# Designing a minibinder against GreA

A phenylalanine on one helix of GreA sits among leucine, tyrosine and methionine side chains, making an oily patch on an otherwise heavily charged surface. GreA is a bacterial transcription elongation factor, and the binder is a 64-residue miniprotein that lays two helices against this site. All structures and binding effects here are computed rather than measured, so they may be mistaken.

Target sequence: MKKPVYLTPEGLKRLQDELNHLKTVKRQEISQDFEQALEEGDLRENAGYDEARRAMWQNEARIAQLEDLLSRAVVVEGNGTFETVALGCQVELETEAGERLSLSIVGSHEADIFSGKISDESPLGQALLGKKVGDVVEIKGKRGAQVYTILEIKPL

Starting binder: MRRKRWEDMTEEERRRERRRANLREMLDYLRRILAADMRRNGGSAEFGPAERRLYERLLRLLRQ

Predicted complex (target, then binder):
């Protein structure tokens, strides 16, 4: 049995929109790129064909991945309050130095470290899941343990 | 062309066969897209405009 994929309602919508875009807009773009490569018709246009072929394989692989994820999706709806950290939460943390940071806990397919979205499968995400406001979590860092205190849990 | 062992072909013959294989791969890609869409849409699917143009061109090129 494959593992359920837990998504927020927003995460589900985002993946469904991506899937639709890949199956419509992106497929048409790739077909146009192939058509252009065929029109030029010689070895110098192998780069255009190769690029379109790579895009084709990447696009269809992503479509298959998304279809599999969505077939296993379990939507986690917040009730406007969170007693413990769960997927679909934003958490406010404080470091030992007193610095505050804000992170969103999302599925691995929604993660984006530059926007503060961490995977529920990452070390920090795993340490935070199930914790309450006031709990202290510890993860391994470069020089040893990195310690965070949970200040607030709120919905995305 | 009579079927030859790949190792016995000239470079030009290999390029031609590689090009035909690439054309078949593209055609198979379009057929798989359509088949997948038909399964999901209850047996109804059509190529978009760019896909249709490419499909028809591939059929012509493979026929020579």
């Amino acid at each position: 049995m494959k593992k359920p994929v837990y998504l927020t309602p927003e995460g589900l919508k985002r993946l469904q929109d991506e899937l639709n875009h890949l199956k419509t807009v992106k497929r048409q773009e790739i077909s146009q790129d192939f058509e252009q490569a065929l029109e030029e018709g010689d070895l110098r246009e192998n780069a255009g064909y190769d690029e379109a072929r790579r895009a084709m394989w990447q696009n269809e692989a992503r479509i298959a991945q998304l279809e599999d994820l969505l077939s296993r999706a379990v939507v986690v709806e917040g009730n406007g309050t969170f007693e413990t950290v769960a997927l679909g939460c934003q958490v406010e943390l404080e470091t030992e130095a007193g610095e505050r940071l804000s992170l969103s806990i999302v599925g691995s397919h929604e993660a984006d470290i530059f926007s503060g979205k961490i995977s529920d499968e990452s070390p920090l995400g795993q340490a935070l899941l199930g914790k309450k406001v006031g709990d202290v979590v510890e993860i391994k860092g470069k020089r040893g343990a990195q310690v965070y205190t949970i200040l607030e849990i709120k919905p995305l | 062309m009579r079927r030859k062992r790949w190792e016995d072909m000239t470079e030009e013959e290999r390029r031609r066969e590689r090009r035909r294989a690439n054309l078949r791969e593209m055609l198979d890609y379009l057929r798989r897209i359509l088949a997948a869409d038909m399964r999901r849409n209850g047996g109804s699917a059509e190529f978009g405009p760019a896909e249709r143009r490419l499909y028809e061109r591939l059929l012509r090129l493979l026929r020579q």

At the start, the binder's M26 and L54 rest on that phenylalanine, the target's F34, while salt bridges form around the edges. Each variant is compared with its parent, the best design up to that point. Edits always refer to binder residues.

## 1. Y29→W

Y29, on the binder's first helix, lies against the target's F34, M56 and E60. With tryptophan here, the design is predicted to bind better, and it becomes the parent. W29 keeps those neighbours, reaches the target's R27 and I30, and hydrogen-bonds to E60. The larger ring probably fills the patch more completely while offering its NH to the acid.

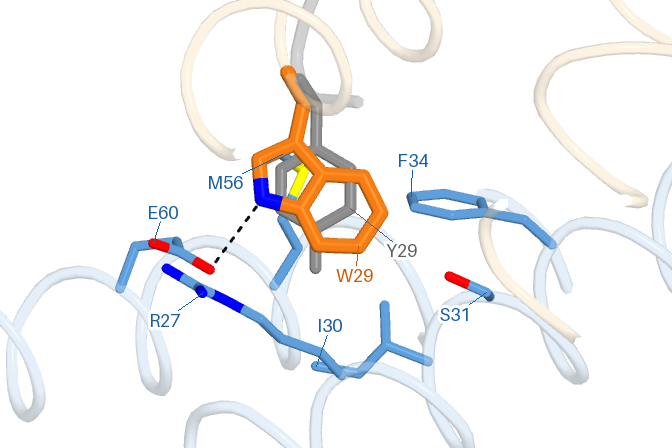
Y29→W beside the target's R27, I30, F34, M56 and E60, with the old side chain gray, the new one orange and target residues blue. Each close-up shows one of several predicted models, with close polar atoms joined by dashes; the discussion ignores those that don't recur across predictions.

## 2. R40→K, G48→F and P49→Q

R40 forms a salt bridge with the target's E67, close to the like charge of K23. G48, in the loop, and P49, early in the second helix, only graze the target's Q28. The variant is predicted to bind far worse and is dropped.

K40 loses the bridge but remains near K23, and neither F48 nor Q49 finds a lasting partner. The binder's A50 also leaves the target's Q28 and Q32. Replacing glycine and proline may disturb the turn, though no single edit can be blamed.

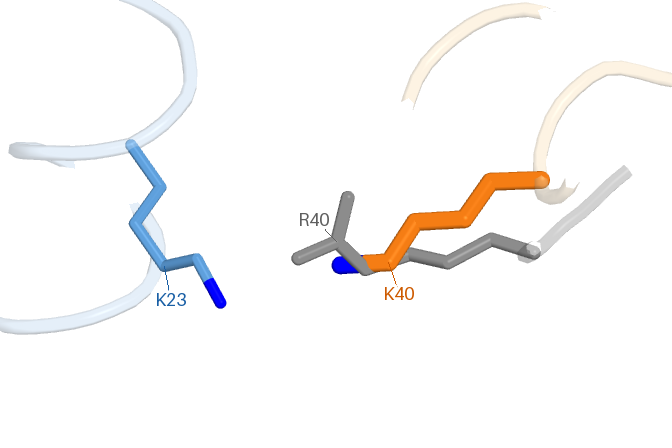
R40→K near the target's K23, with the old binder overlaid on the new pose.

## 3. E51→D

E51, on the second helix, brushes the target's K23, R27, Q28 and S31. Although the charge is unchanged, predicted binding is far worse, and the parent stays. D51 hydrogen-bonds to the target's S31, while the binder's A50 loses its hold on Q28 and Q32. The shorter side chain may shift this end of the helix, and aspartate is also the poorer helix former.

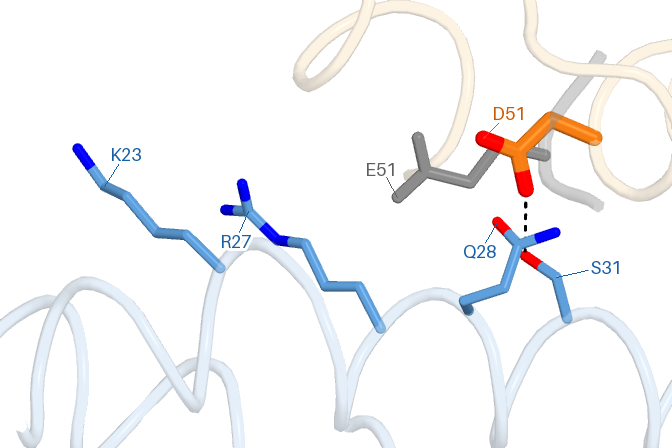
E51→D among the target's K23, R27, Q28 and S31.

## 4. L23→D, E25→A and R57→M

L23 lightly touches the target's L38. E25 hydrogen-bonds to the target's Y49 and pairs with its R53, while the binder's R57 lies on L38 and pairs with E39. This combination is predicted to bind far worse and is discarded.

The complex has no reliable modelled arrangement, so new contacts cannot be read. Removing salt bridges and placing an acid beside a leucine are both plausible costs.

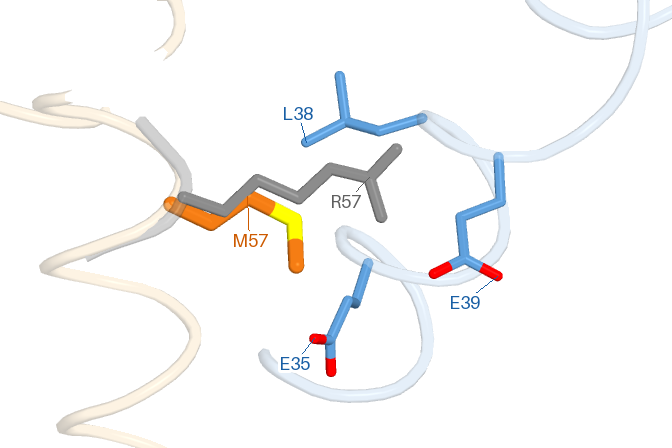
R57→M near the target's E35, L38 and E39, with the variant overlaid on the parent's pose.

## 5. L23→Y and R40→A

L23 makes only glancing contact with the target's L38, and R40 sits between attraction to the target's E67 and repulsion from K23. The pair of edits is predicted to bind better, and both carry forward. Y23 settles against L38, while A40 gives up both charge interactions. Fuller cover of the leucine may help, as may relief of the repulsion, but their shares are unknown.

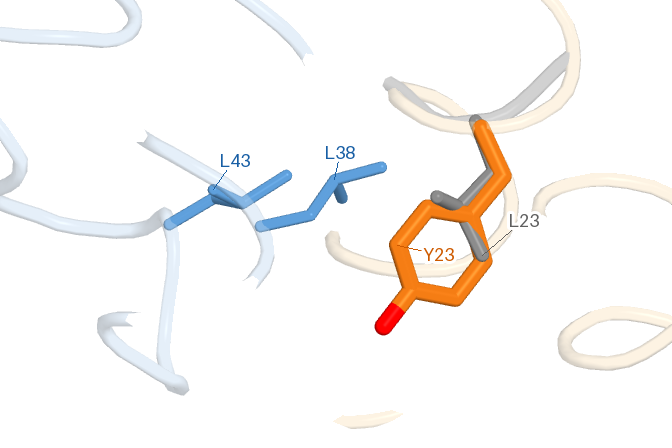
L23→Y beside the target's L38 and L43.

## 6. E51→D

In this parent, E51 rests against the target's Q28 and hydrogen-bonds to it. Aspartate is again predicted to bind far worse, so glutamate stays. D51 bonds to the target's S31 instead, suggesting that side-chain length matters here even when the charge is kept.

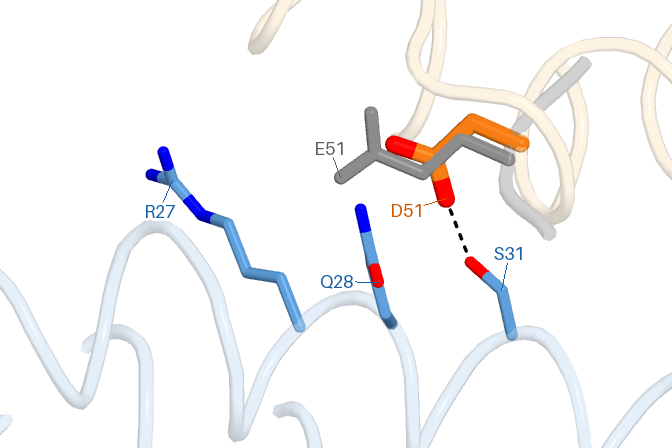
E51→D beside the target's R27, Q28 and S31.

## 7. D37→G

D37, on the first helix, now has only a faint contact with the target's R27. Predicted binding is about the same with glycine, and the edit is not kept. G37 has no stable contact with the target, so the aspartate seems to add little in this parent.

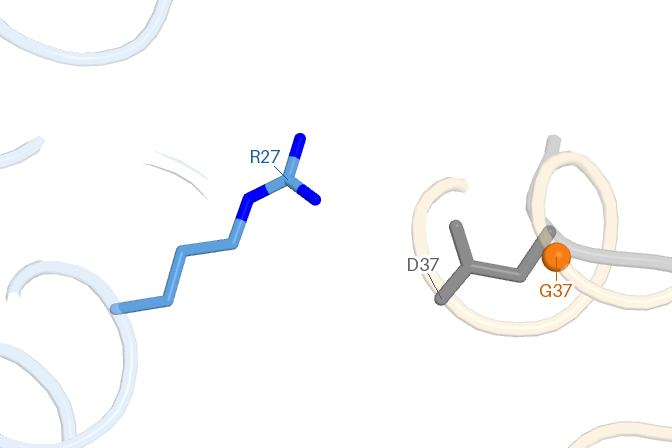
D37→G near the target's R27.

## 8. E51→F and L58→V

E51 bonds to the target's Q28, and L58, further along the second helix, skims the target's L38. The variant is predicted to bind far worse and is set aside. F51 merely grazes Q28 and S31, V58 loses touch, and the binder's A50 loses its backbone hydrogen bond to Q28. A bulky ring may suit this polar spot poorly, though valine could also weaken the helix.

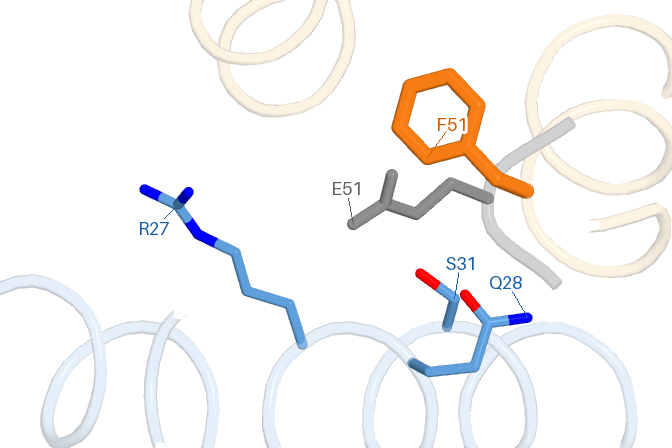
E51→F beside the target's R27, Q28 and S31.

## 9. A50→Y

A50 nestles against the target's Q28 and Q32, and its backbone hydrogen-bonds to Q28. Tyrosine is predicted to bind worse, leaving the parent in place. Y50 still touches both glutamines, but the backbone bond disappears, as do the contacts of the binder's E51 with Q28. The ring probably keeps the helix from approaching as closely.

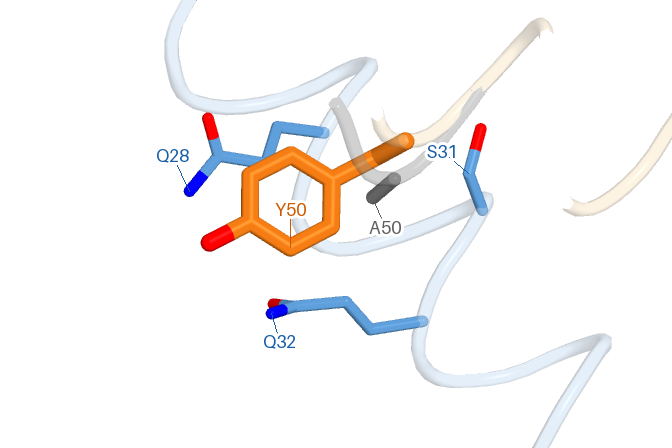
A50→Y against the target's Q28, S31 and Q32.

## 10. E25→K, G48→D and E51→V

E25 engages the target's Y49 and R53, while G48 skirts the target's Q28 and E51 bonds to it. Together the edits are predicted to bind far worse, and none is kept. No dependable pose emerges. Lysine facing an arginine is a likely liability, but the edits at 48 and 51 could matter as much.

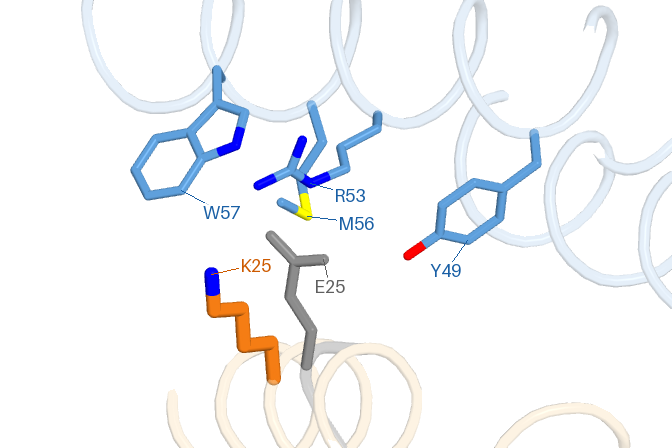
E25→K with the target's Y49, R53, M56 and W57.

## 11. R15→E, E25→K and L61→V

On the first helix, R15 pairs with the target's D42 and E25 with the target's R53. L61, near the binder's end, touches the target's L38. The result is far worse predicted binding, and the parent stands.

None of the new residues holds a steady contact. Both charge reversals turn attraction into possible repulsion, and valine may be too short to reach L38.

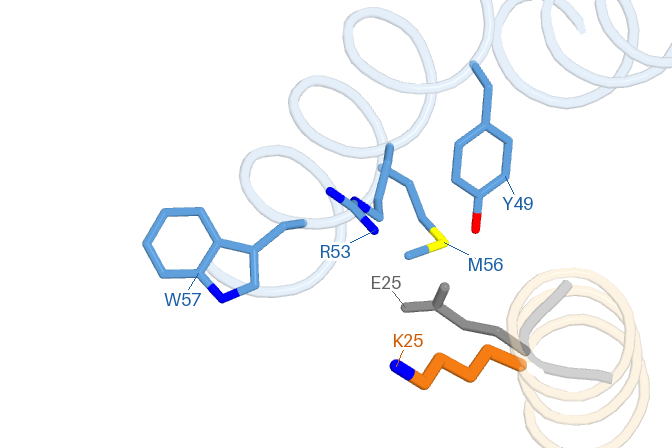
E25→K near the target's Y49, R53, M56 and W57.

## 12. M26→Y

M26 sits in the middle of the interface, among the target's F34, L38 and Y49. With tyrosine, the design is predicted to bind far worse and is not pursued.

Y26 keeps F34 and hydrogen-bonds to the target's S31, but leaves L38 and Y49. The binder's W29 loses the target's R27 and its bond to E60, and the binder's L61 comes off L38. New contacts, from binder D37 to target R27 and binder L54 to target E35, do not compensate. A rigid ring apparently disturbs packing that flexible methionine accommodates.

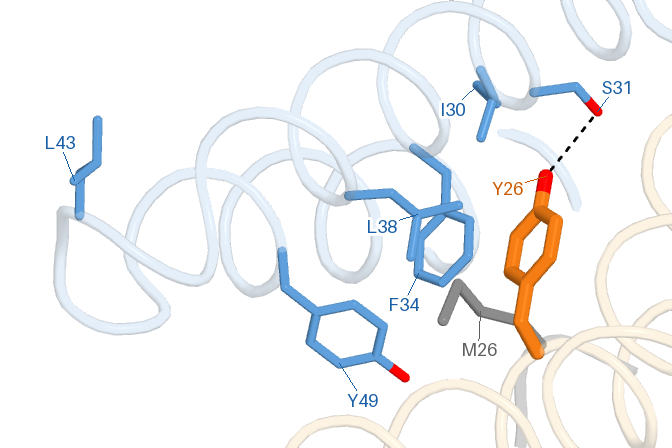
M26→Y among the target's S31, F34, L38 and Y49.

## 13. R18→E, R19→N and E56→R

R18, on the first helix, and E56, on the second, have no regular target partners, and R19 just reaches the target's D42. This variant is predicted to bind better and becomes the parent, with all three edits.

E18 forms a salt bridge with the target's R44, and N19 hydrogen-bonds to D42 and the backbone of L43. The binder's R15 now lies against D42, and its N22 takes over from E25 in bonding to the target's Y49. The binder's R56 makes no steady contact. A better match to the target's loop is the likely reason, although no edit is tested alone.

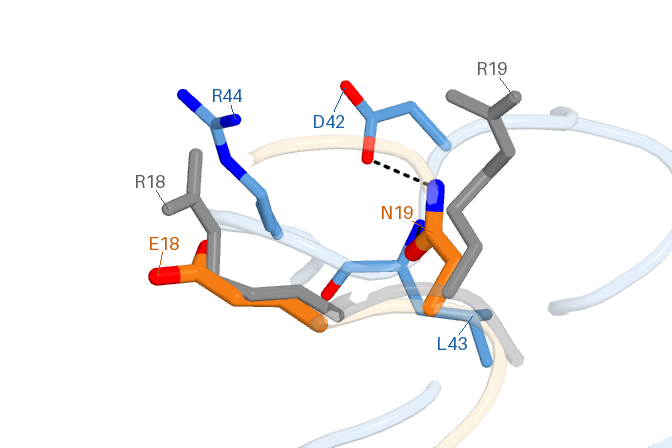
R19→N and R18→E beside the target's D42, L43 and R44.

## 14. N19→Q, W29→Y and E51→I

N19 bonds to the target's D42 and L43, W29 spans the patch around the target's F34, and E51 bonds to the target's Q28. The set is predicted to bind far worse and is dropped.

Q19 keeps the L43 backbone bond but not the bond to D42. Y29 still bonds to the target's E60 but leaves R27, I30 and F34, and I51 touches R27 and Q28 without a hydrogen bond. The smaller ring at 29 probably contributes, in line with the first variant, and position 51 may add to the cost.

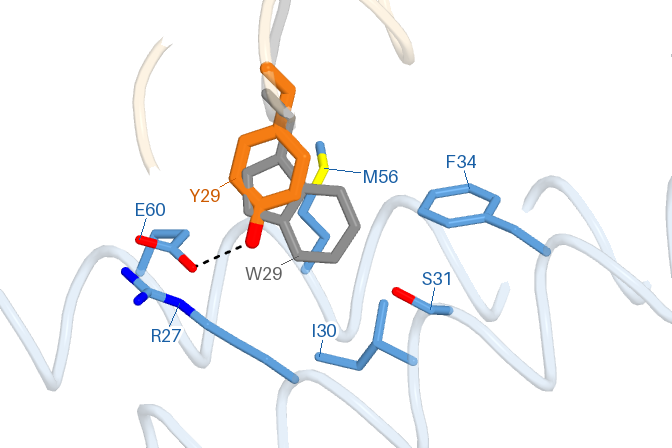
W29→Y among the target's R27, I30, F34, M56 and E60.

## 15. E11→K, R53→Q and L54→F

E11 pairs with the target's R44. On the second helix, the binder's R53 pairs with the target's E35, and L54 rests on the target's S31 and F34. Predicted binding is far worse, so the parent is retained.

K11 and Q53 lose their salt bridges, while F54 spreads onto E35 and L38 and makes a backbone hydrogen bond to E35. The lost charge pairs may outweigh that gain, or the ring may crowd the interface.

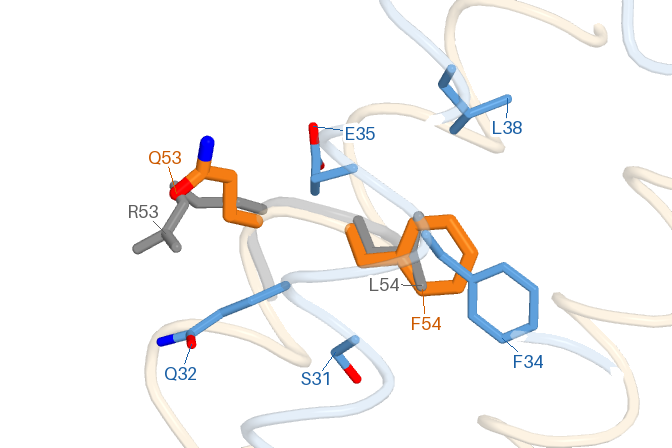
L54→F and R53→Q beside the target's S31, F34, E35 and L38.

## 16. E51→T

E51 lies along the target's Q28 and hydrogen-bonds to it. Threonine is predicted to bind worse and is not adopted. T51 bonds to both Q28 and the target's S31, so hydrogen bonding alone does not explain the result. Glutamate's length and greater comfort in a helix may be what count.

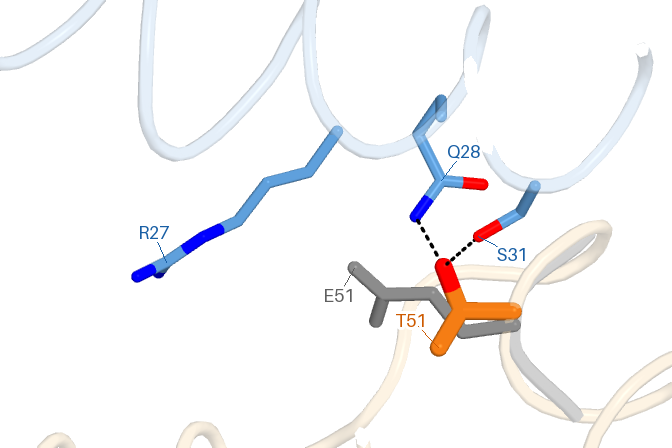
E51→T beside the target's R27, Q28 and S31.

## 17. E11→A, E25→Y and A50→G

E11 pairs with the target's R44, E25 engages the target's R53 and W57, and A50 touches the target's Q28 and Q32. The variant is predicted to bind about as well as the parent, which stays.

A11 loses its bridge, Y25 lies against the target's R53 and M56, and G50 keeps only the backbone bond to Q28. Aromatic packing may replace the charge pair at 25, though gains and losses could be cancelling across the edits.

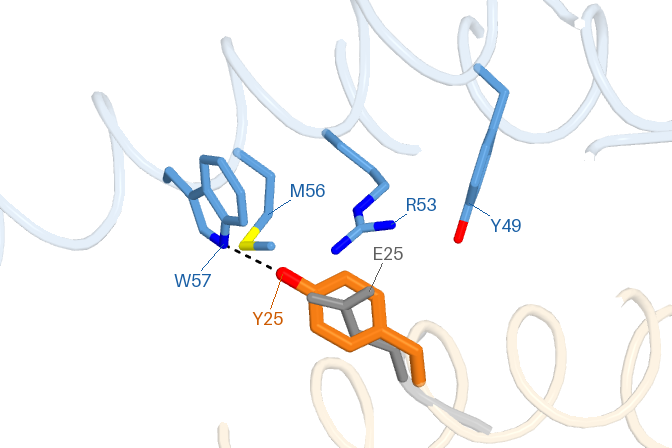
E25→Y among the target's Y49, R53, M56 and W57.

## 18. R2→S, N22→A and I33→Q

R2, in the opening loop, has no settled target contact. N22 hydrogen-bonds to the target's Y49, and I33 touches the target's R27. Predicted binding hardly changes, and the edits are not carried forward.

S2 remains unengaged, A22 still touches Y49, and Q33 still touches R27. The binder's A50 and E51 lose their bonds to the target's Q28, while its R15 and R57 gain salt bridges to the target's D42 and E39. These peripheral polar contacts appear able to trade off.

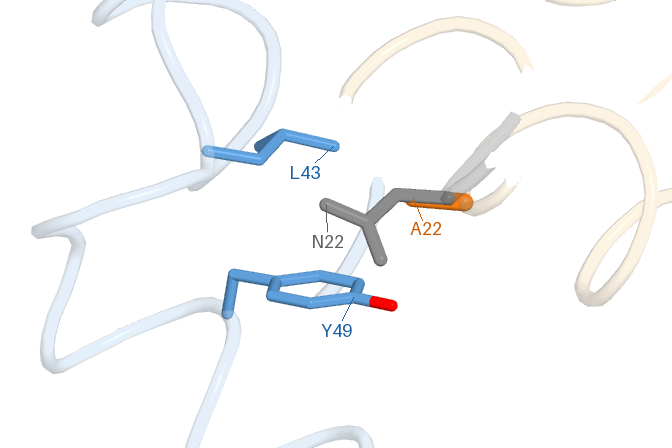
N22→A beside the target's L43 and Y49.

## 19. R15→I and N19→Q

R15 lies against the target's D42 and R44, and N19 bonds to D42 and the L43 backbone. Predicted binding comes out level with the parent, which is kept.

I15 still touches R44, and Q19 bonds to the backbones of the target's G41 and L43. The binder's E11 loses its bridge to R44, while its R57 gains one to the target's E39. The loop seems to accept either amide at 19, so glutamine is unlikely to be the main problem in variant 14.

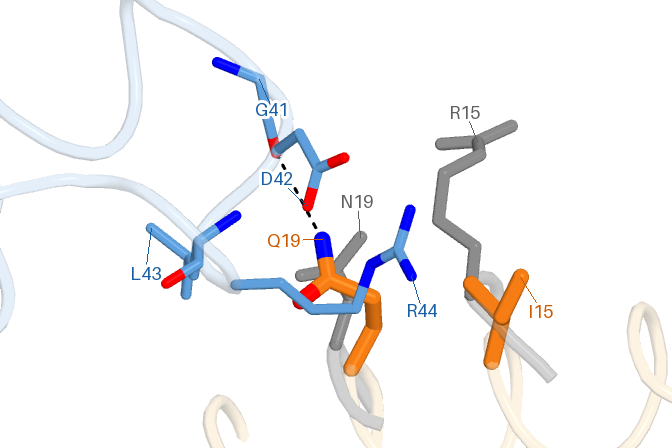
N19→Q and R15→I along the target's G41, D42, L43 and R44.

## The resulting design

The best design is variant 13, carrying R18→E, R19→N, L23→Y, Y29→W, R40→A and E56→R. It is predicted to bind far better than the start, with a confidently modelled interface.

Final binder: MRRKRWEDMTEEERRREENRANYREMLDWLRRILAADMRANGGSAEFGPAERRLYRRLLRLLRQ

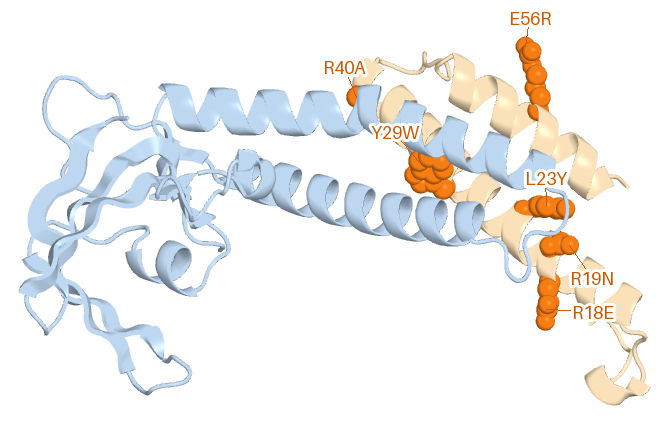
The whole final complex, with the target pale blue, the binder pale orange and side chains that differ from the start shown as orange spheres.

## What the target wants

The predictions favor close nonpolar packing around the target's F34, L38 and Y49. The clearest preferences are for tryptophan at binder position 29, which also bonds to the target's E60, and flexible methionine at 26. Tyrosine at 23 covers the target's L38 and L43, though it is only tested alongside alanine at 40. The binder's L54, R57 and L61 complete this packing.

At the edges, the predictions favor an acid at binder position 18 facing the target's R44, and an amide at 19 to meet the loop backbone. Position 25 accepts glutamate or, in one combination, tyrosine against the target's R53, and the binder's R53 pairs with the target's E35. Near the target's Q28, they favor a small residue at 50 and glutamate at 51, where every replacement tried, alone or in combination, is predicted to bind worse.

The predictions argue against tyrosine at 26 or 50 and against shortening the side chain at 51. Less certainly, they disfavor lysine at 25 and changes to the turn at 48 and 49. Binder positions 2, 22, 33 and 37 look more forgiving. A new hydrogen bond is no guarantee of better predicted binding, especially when its neighbours lose their contacts.